The target is an HPr domain-containing protein: MKRYPICLNSIDEVTAFVKAVSQYDCDMDLCKGSAVIDAKSFLGILTICPDNDLELIIHDNDHKEILDSLSSFLHDQKTA

The starting binder is a nanobody (VHH) of 122 residues: QVQLVESGGGSVQAGGSLRLSCAASGSDFKPAVMGWYRQAPGKQRELVAAIDSDGNTDYADFVKGRFTISRDNAKNTVYLQMNSLKPEDTAVYYCKAVAYSRSGGHYLYAYWGQGTQVTVSS

Predicted complex (target, then binder):
Amino acid sequence: MKRYPICLNSIDEVTAFVKAVSQYDCDMDLCKGSAVIDAKSFLGILTICPDNDLELIIHDNDHKEILDSLSSFLHDQKTA
Amino acid sequence: QVQLVESGGGSVQAGGSLRLSCAASGSDFKPAVMGWYRQAPGKQRELVAAIDSDGNTDYADFVKGRFTISRDNAKNTVYLQMNSLKPEDTAVYYCKAVAYSRSGGHYLYAYWGQGTQVTVSS
């Protein structure tokens, strides 16, 4: 399962992120270390924010359209 | 600057009840979310319950209706009513508040309390 790094550090970012992921029926999670929370839960996300090292997991084998719609939130960095 | 003051911890027999309180003080910021976390010896800190400024709540699965989080908007205080306590609930309970600045780019800030011990004897 591929993990997609994302960054959520403002209330505006969290609000927009939840709105975007909630458009899809598939399960998605955010991970912070060992903590796993529902990516569609505004309240749940706020319990682990702010954070620059969150990882998104999409539980659907064919999720290219979802990734395209979330591209502005993805930390697509192999920043070393 | 936000300071969180926890109270209400202590020792109780299994099946008993405790009520934890967490008051946020010293800040103009209103917390967007306040919640309770716990950490037992040898385990990682885990979410117990959270409540947002609109009164929406989230509970960990292990709570199973035994705990209720609530807030007093006027006092900027949250409570955790803990009923039907089990020895497995023994842990240090931490209050967390997440707030944001309305004028400073809406960045999120997290604040933690010092923790309060809850001990449940069989």

Residues are numbered sequentially along each chain, without an antibody numbering scheme. The site on the target combines nonpolar side chains on helices, Ile11, Leu43 and Leu46, with polar groups and neighboring loops. The binder's CDR3 forms backbone hydrogen bonds to target Asn9 and Ile11, CDR1 and CDR2 meet target Leu43, and the framework reaches target Ser34 and Thr47. All structures and binding outcomes here are computational estimates, and none has been measured.

The first candidate carries Asp52Leu in CDR2, and its predicted hold on the target is looser. The original aspartate only grazes target Leu43. Leucine might seem a better partner, but the variant cannot be placed reliably, so the contacts offer no explanation.

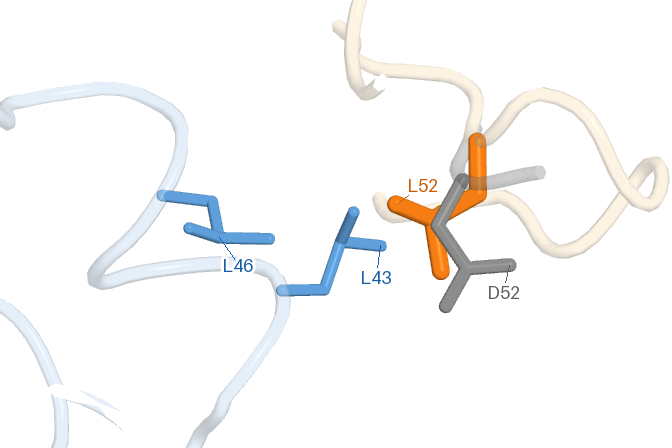
Asp52Leu near target Leu43 and Leu46, with the old side chain gray, the new one orange and target residues blue. The close-ups each come from a single predicted structure, whose polar contacts are dashed; the text follows the consensus of the predictions, so the two can differ.

The computed outcome of Val98Ile with Tyr100Leu, both in CDR3, is a loss of engagement. Beforehand, Val98 brushes target Leu46 and Cys49, and Tyr100 rests on target Ile11. No dependable complex emerges afterward, and neither substitution can be blamed alone.

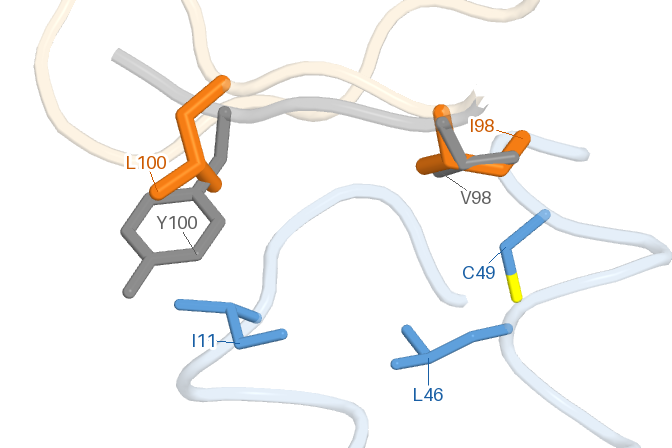
Val98Ile and Tyr100Leu with target Ile11, Leu46 and Cys49.

With Asp52Thr, Tyr100Trp and Tyr107Phe, the binder is expected to bind less readily. These alter the ring against target Ile11 and two marginal contacts, from Asp52 to target Leu43 and from Tyr107 in CDR3 to target Asn9 and Ser10. Where the new side chains settle is uncertain.

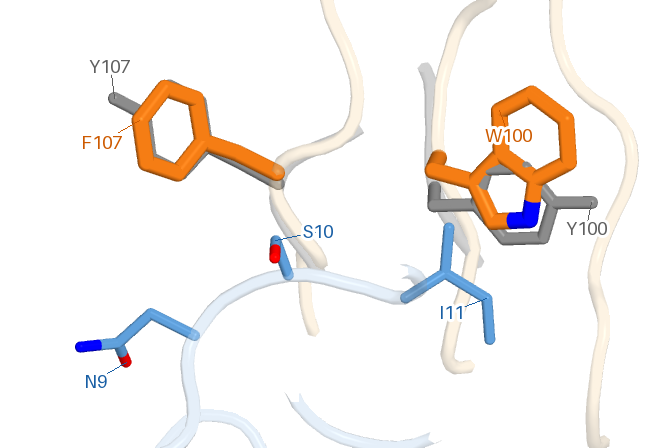
Tyr107Phe and Tyr100Trp with target Asn9, Ser10 and Ile11.

Ala50His, in CDR2, loosens the predicted hold. The alanine lightly touches target Leu43 and Thr47. A larger, more polar ring may fit poorly there, although there is no trustworthy model of the variant to show it.

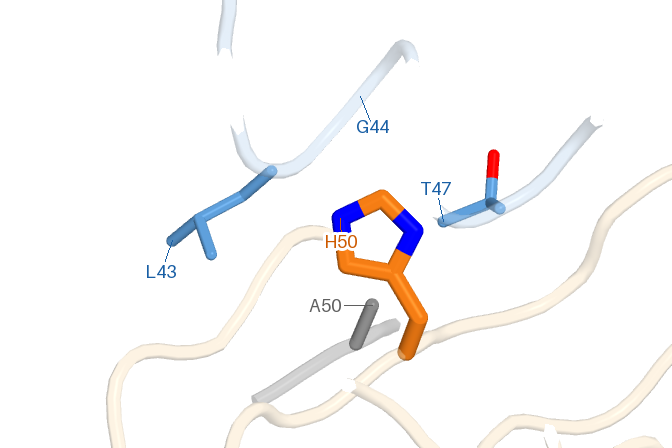
Ala50His beside target Leu43, Gly44 and Thr47.

For Val33Met, in CDR1, the modelled outcome is improved engagement. Valine lies against target Leu43 and Leu46; methionine keeps both and also reaches Thr47. Its longer, flexible, nonpolar side chain plausibly follows the helical surface more closely. This candidate replaces the starting binder as the best design so far.

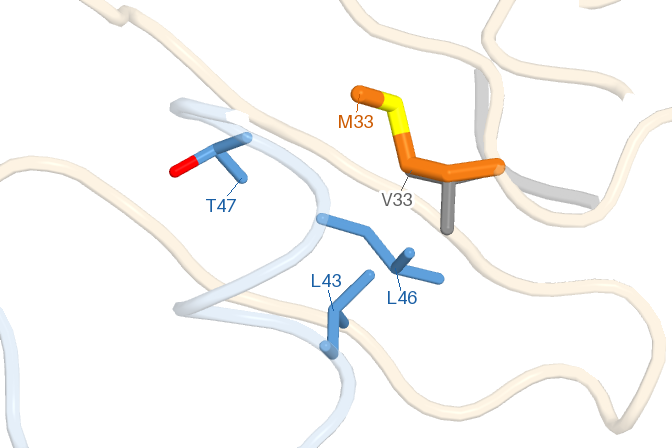
Val33Met with target Leu43, Leu46 and Thr47.

Given Tyr100Phe, that design is predicted to bind much as before. Either ring lies against target Ile11, suggesting that the tyrosine hydroxyl contributes little. Tyrosine is retained.

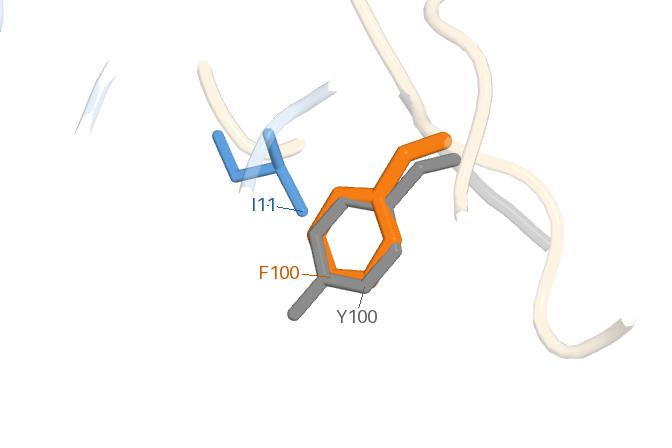
Tyr100Phe beside target Ile11.

Ala32Pro, Thr57Ile and Leu108Thr together make the computed hold far looser. Binder Ala32 in CDR1 and Thr57 in CDR2 only skim the target. Leu108 in CDR3, however, forms a backbone hydrogen bond with target Asn9 and nestles among Asn9, Ser10, Ile11, Leu46 and Pro50. A shorter, polar residue there is a likely cause, but the substitutions are not separated and the new arrangement is unresolved.

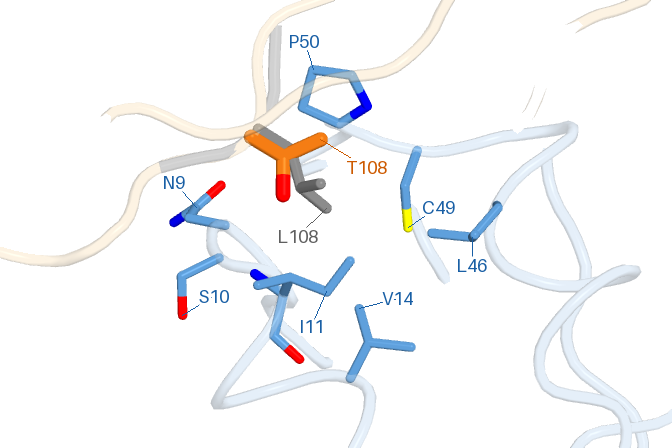
Leu108Thr amid target Asn9, Ser10, Ile11, Leu46 and Pro50.

The predicted outcome of Tyr100Trp is essentially no change in engagement. The indole covers target Ile11 as tyrosine does, so the position appears to accept a larger aromatic ring without profiting from it. Tyrosine again stays.

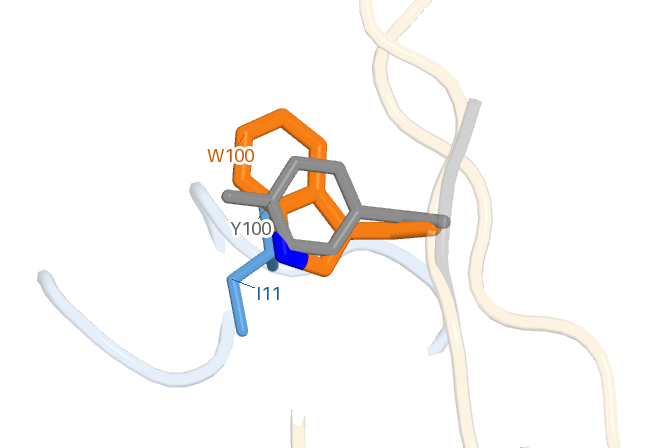
Tyr100Trp beside target Ile11.

With Tyr100Arg, the binder is expected to bind far less readily. Arginine scarcely reaches target Ile11. Binder His106 loses its packing on that residue and its hydrogen bond to target Asp12, and binder Met33 leaves target Thr47, although binder Tyr107 gains contact with target Asn9. A flexible, charged side chain probably covers the isoleucine poorly and unsettles the surrounding loop.

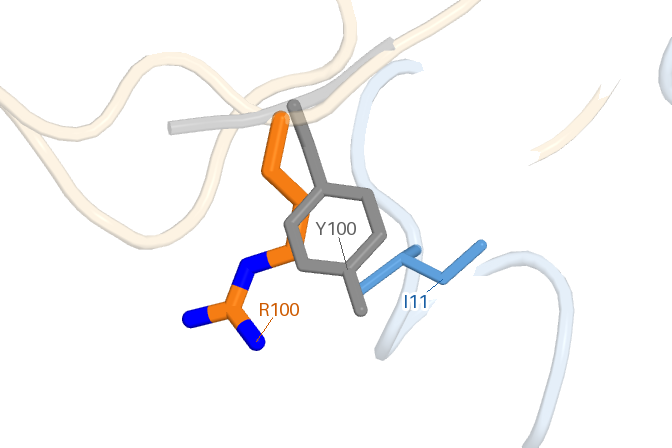
Tyr100Arg beside target Ile11.

Pairing Tyr100Leu with Ala110Gly in CDR3 greatly loosens the modelled hold. Leucine still meets target Ile11, and position 110 still grazes target Pro50, while binder Ala50 loses packing against target Leu43. These modest differences hardly explain the result; the missing ring or glycine's flexibility could contribute.

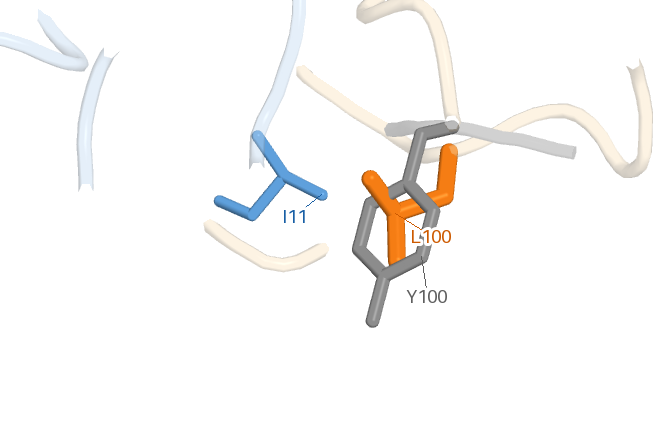
Tyr100Leu beside target Ile11.

The computed outcome of Lys96Arg, His106Asn and Tyr107Asp, all in CDR3, is better engagement. Lysine donates hydrogen bonds to the target backbone at Thr47 and Cys49, and arginine extends these to Leu46, despite lying near the like charge of target Lys32. Asn106 preserves histidine's contacts with target Ile11 and Asp12, and Asp107 remains peripheral. Binder Met33 and Ala50 lose packing on target Thr47 and Leu43, respectively. Arginine's broad guanidinium group may suit the cluster of backbone carbonyls, but the gain belongs to the whole set, which is carried forward.

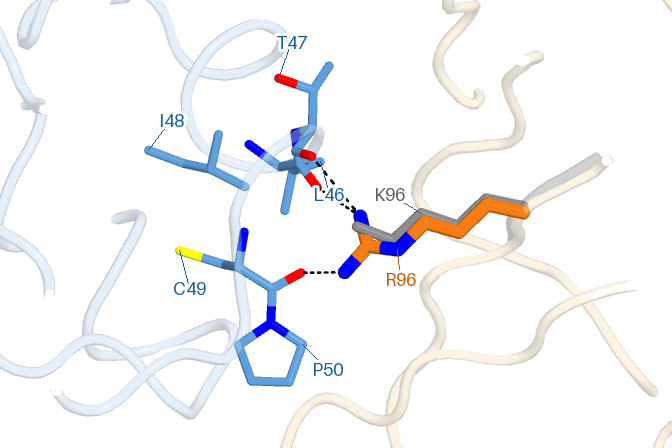
Lys96Arg with the target segment from Leu46 to Pro50.

Bearing Thr57Ser, Asp58Ser and Leu108Pro, the binder is predicted to bind much less readily. Asp58 in CDR2 had leaned on target Leu43, with Thr57 at the margin. Proline lacks an amide hydrogen and restricts the backbone, so it could disrupt the pairing of position 108 with target Asn9. No reliable structure is available to check this.

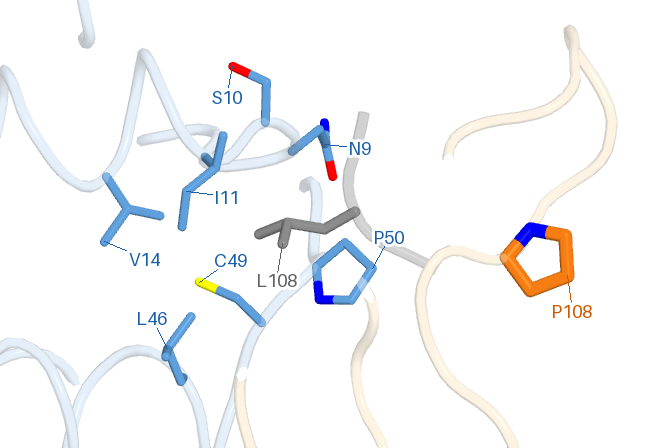
Leu108Pro, overlaid on the earlier design's pose, with target Asn9, Ile11, Leu46 and Pro50.

Asp54Gly with Asp107Leu tightens the predicted hold. Position 54 in CDR2 has no persistent target contact before or after, and position 107 continues to brush target Asn9 and Ser10, so contacts do not explain the gain. Removing negative charge or altering loop shape may matter. Both substitutions join the best design so far.

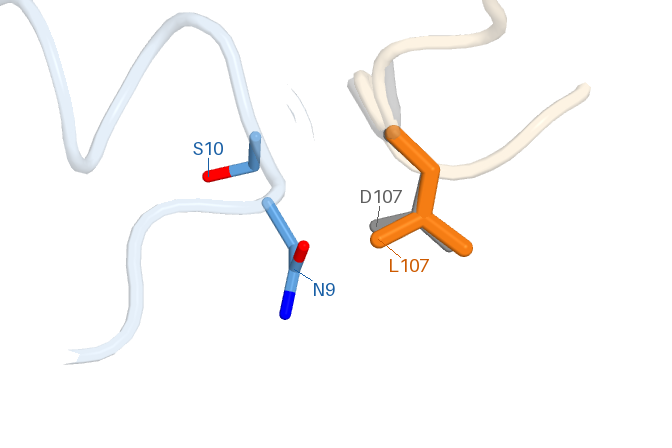
Asp107Leu near target Asn9 and Ser10.

For Pro31Ile, in CDR1, computed engagement is about the same. Neither residue steadily touches the target, and binder Leu108 loses contact with target Leu46 at no evident cost. Proline is kept.

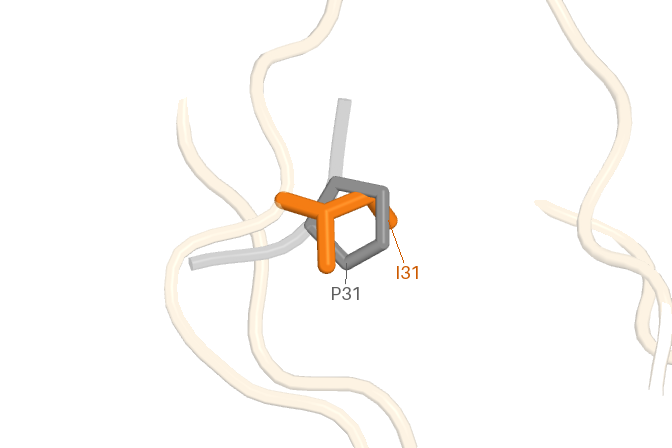
Pro31Ile, with no target residue near enough to draw.

With Ala50Phe, Arg96Asn and Leu107Ser, the binder is expected to bind far less readily. Phenylalanine may crowd target Leu43, against which alanine sits, and asparagine is probably too short to reproduce arginine's bonds to the target backbone. Leu107 has little contact to lose. The variant has no convincing placement, so these remain inferences.

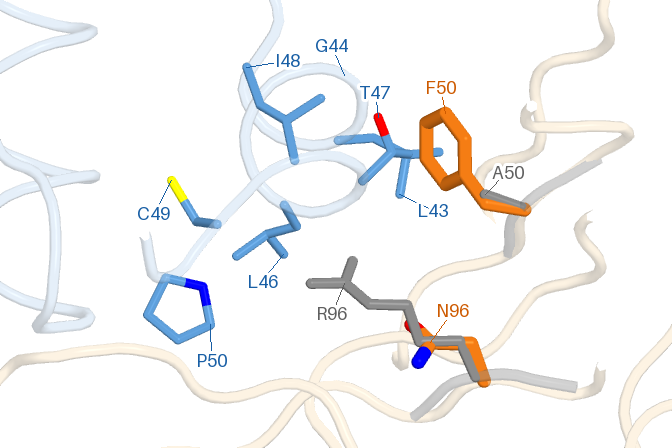
Arg96Asn and Ala50Phe, overlaid on the earlier design's pose, with target Leu43, Leu46, Thr47 and Cys49.

Ile51Thr, Leu107Val and Leu108Val leave the modelled hold much looser. Positions 51, in CDR2, and 107 keep their glancing contacts. Val108 retains the backbone bond to target Asn9 but no longer reaches target Leu46. Since that contact also disappears harmlessly with Pro31Ile, it is unlikely to be the whole explanation.

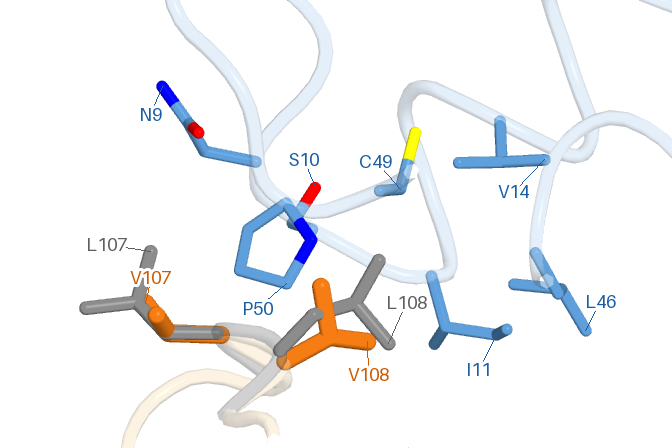
Leu108Val and Leu107Val with target Asn9, Ser10, Ile11, Leu46 and Pro50.

The predicted outcome of Asn56Arg with Tyr109Pro is a large loss of engagement. Asn56 in CDR2 only skims target Leu43, as Tyr109 in CDR3 does target Pro50. The new complex is uncertain, but proline might distort the backbone next to binder Leu108.

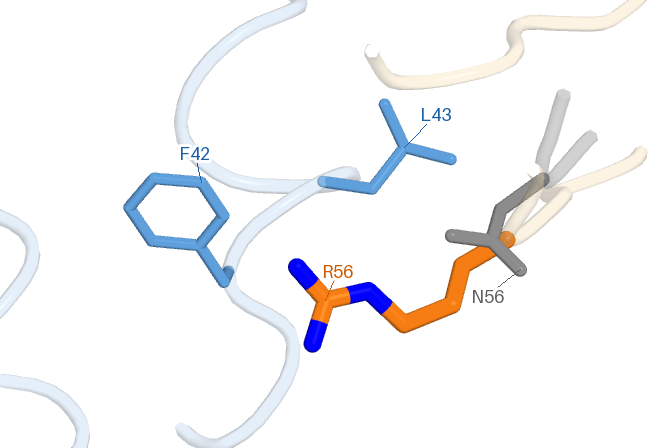
Asn56Arg near target Phe42 and Leu43.

Given Asn106Asp, Tyr109Asn and Ala110Lys, the binder is computed to bind far less readily. Asp106 keeps the backbone bond to target Ile11 but trades packing and a hydrogen bond with target Asp12 for a close approach of negative charges, a plausible penalty. Asn109 loses steady contact, and Lys110 grazes target Pro50 and Asp51. Elsewhere, binder Ala32 replaces Leu108 against target Leu46, and binder Arg96 is no longer close to target Lys32, so no single cause is established.

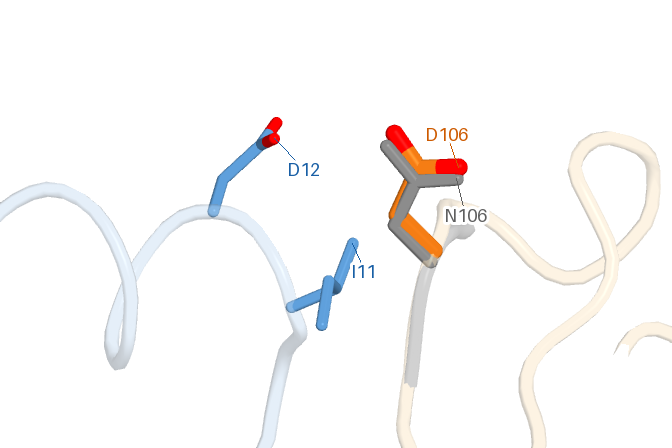
Asn106Asp beside target Ile11 and Asp12.

Leu107Ile, Leu108His and Ala110Tyr make the predicted hold far looser. Histidine brings a polar ring to where leucine meets target Ile11, Leu46 and Pro50, while tyrosine adds bulk near that proline. Either could interfere, though the variant cannot be positioned with confidence.

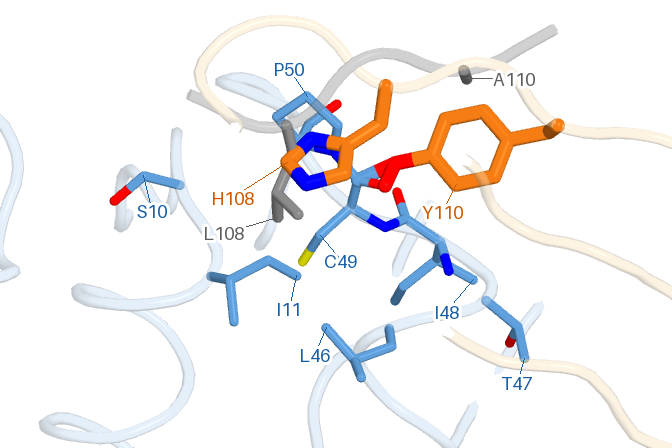
Leu108His and Ala110Tyr with target Ser10, Ile11 and Leu46 through Pro50.

The best design overall carries Val33Met, Asp54Gly, Lys96Arg, His106Asn and Tyr107Leu, the last by way of aspartate. Its predicted binding is far better than that of the starting nanobody, and its interface is modelled with moderate confidence.

Its sequence is: QVQLVESGGGSVQAGGSLRLSCAASGSDFKPAMMGWYRQAPGKQRELVAAIDSGGNTDYADFVKGRFTISRDNAKNTVYLQMNSLKPEDTAVYYCRAVAYSRSGGNLLYAYWGQGTQVTVSS

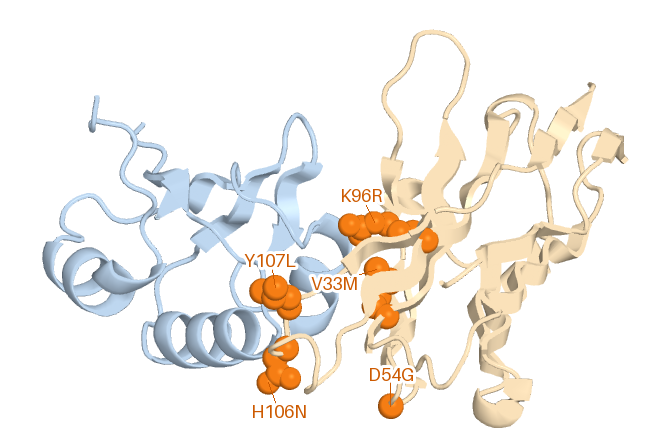
The final complex, with the target pale blue, the binder pale orange and side chains that differ from the start as orange spheres.

Against this target, the predictions favor nonpolar cover for the helices combined with hydrogen bonds to exposed backbone. On the binder, that means methionine at 33 over target Leu43 and Leu46, a small residue at 50, and an aromatic ring at 100 against target Ile11, where tyrosine, phenylalanine and tryptophan serve about equally. Leucine at 108 appears central: every candidate replacing it fares far worse, although each has other substitutions too.

The favored polar groups are a long hydrogen-bond donor at 96, such as arginine, for the target backbone at Leu46, Thr47 and Cys49, and a donor such as asparagine at 106 for target Asp12. Binder Asp58 stays against target Leu43, while framework Tyr37 and Leu47 meet target Thr47 and framework Gln44 bonds to target Ser34; these framework positions are untested. The predictions argue against arginine at 100, histidine at 50 and leucine at 52. More tentatively, because the evidence comes from combined substitutions, they disfavor leucine at 100, a short side chain at 96, negative charge at 106 and proline at 108 or 109.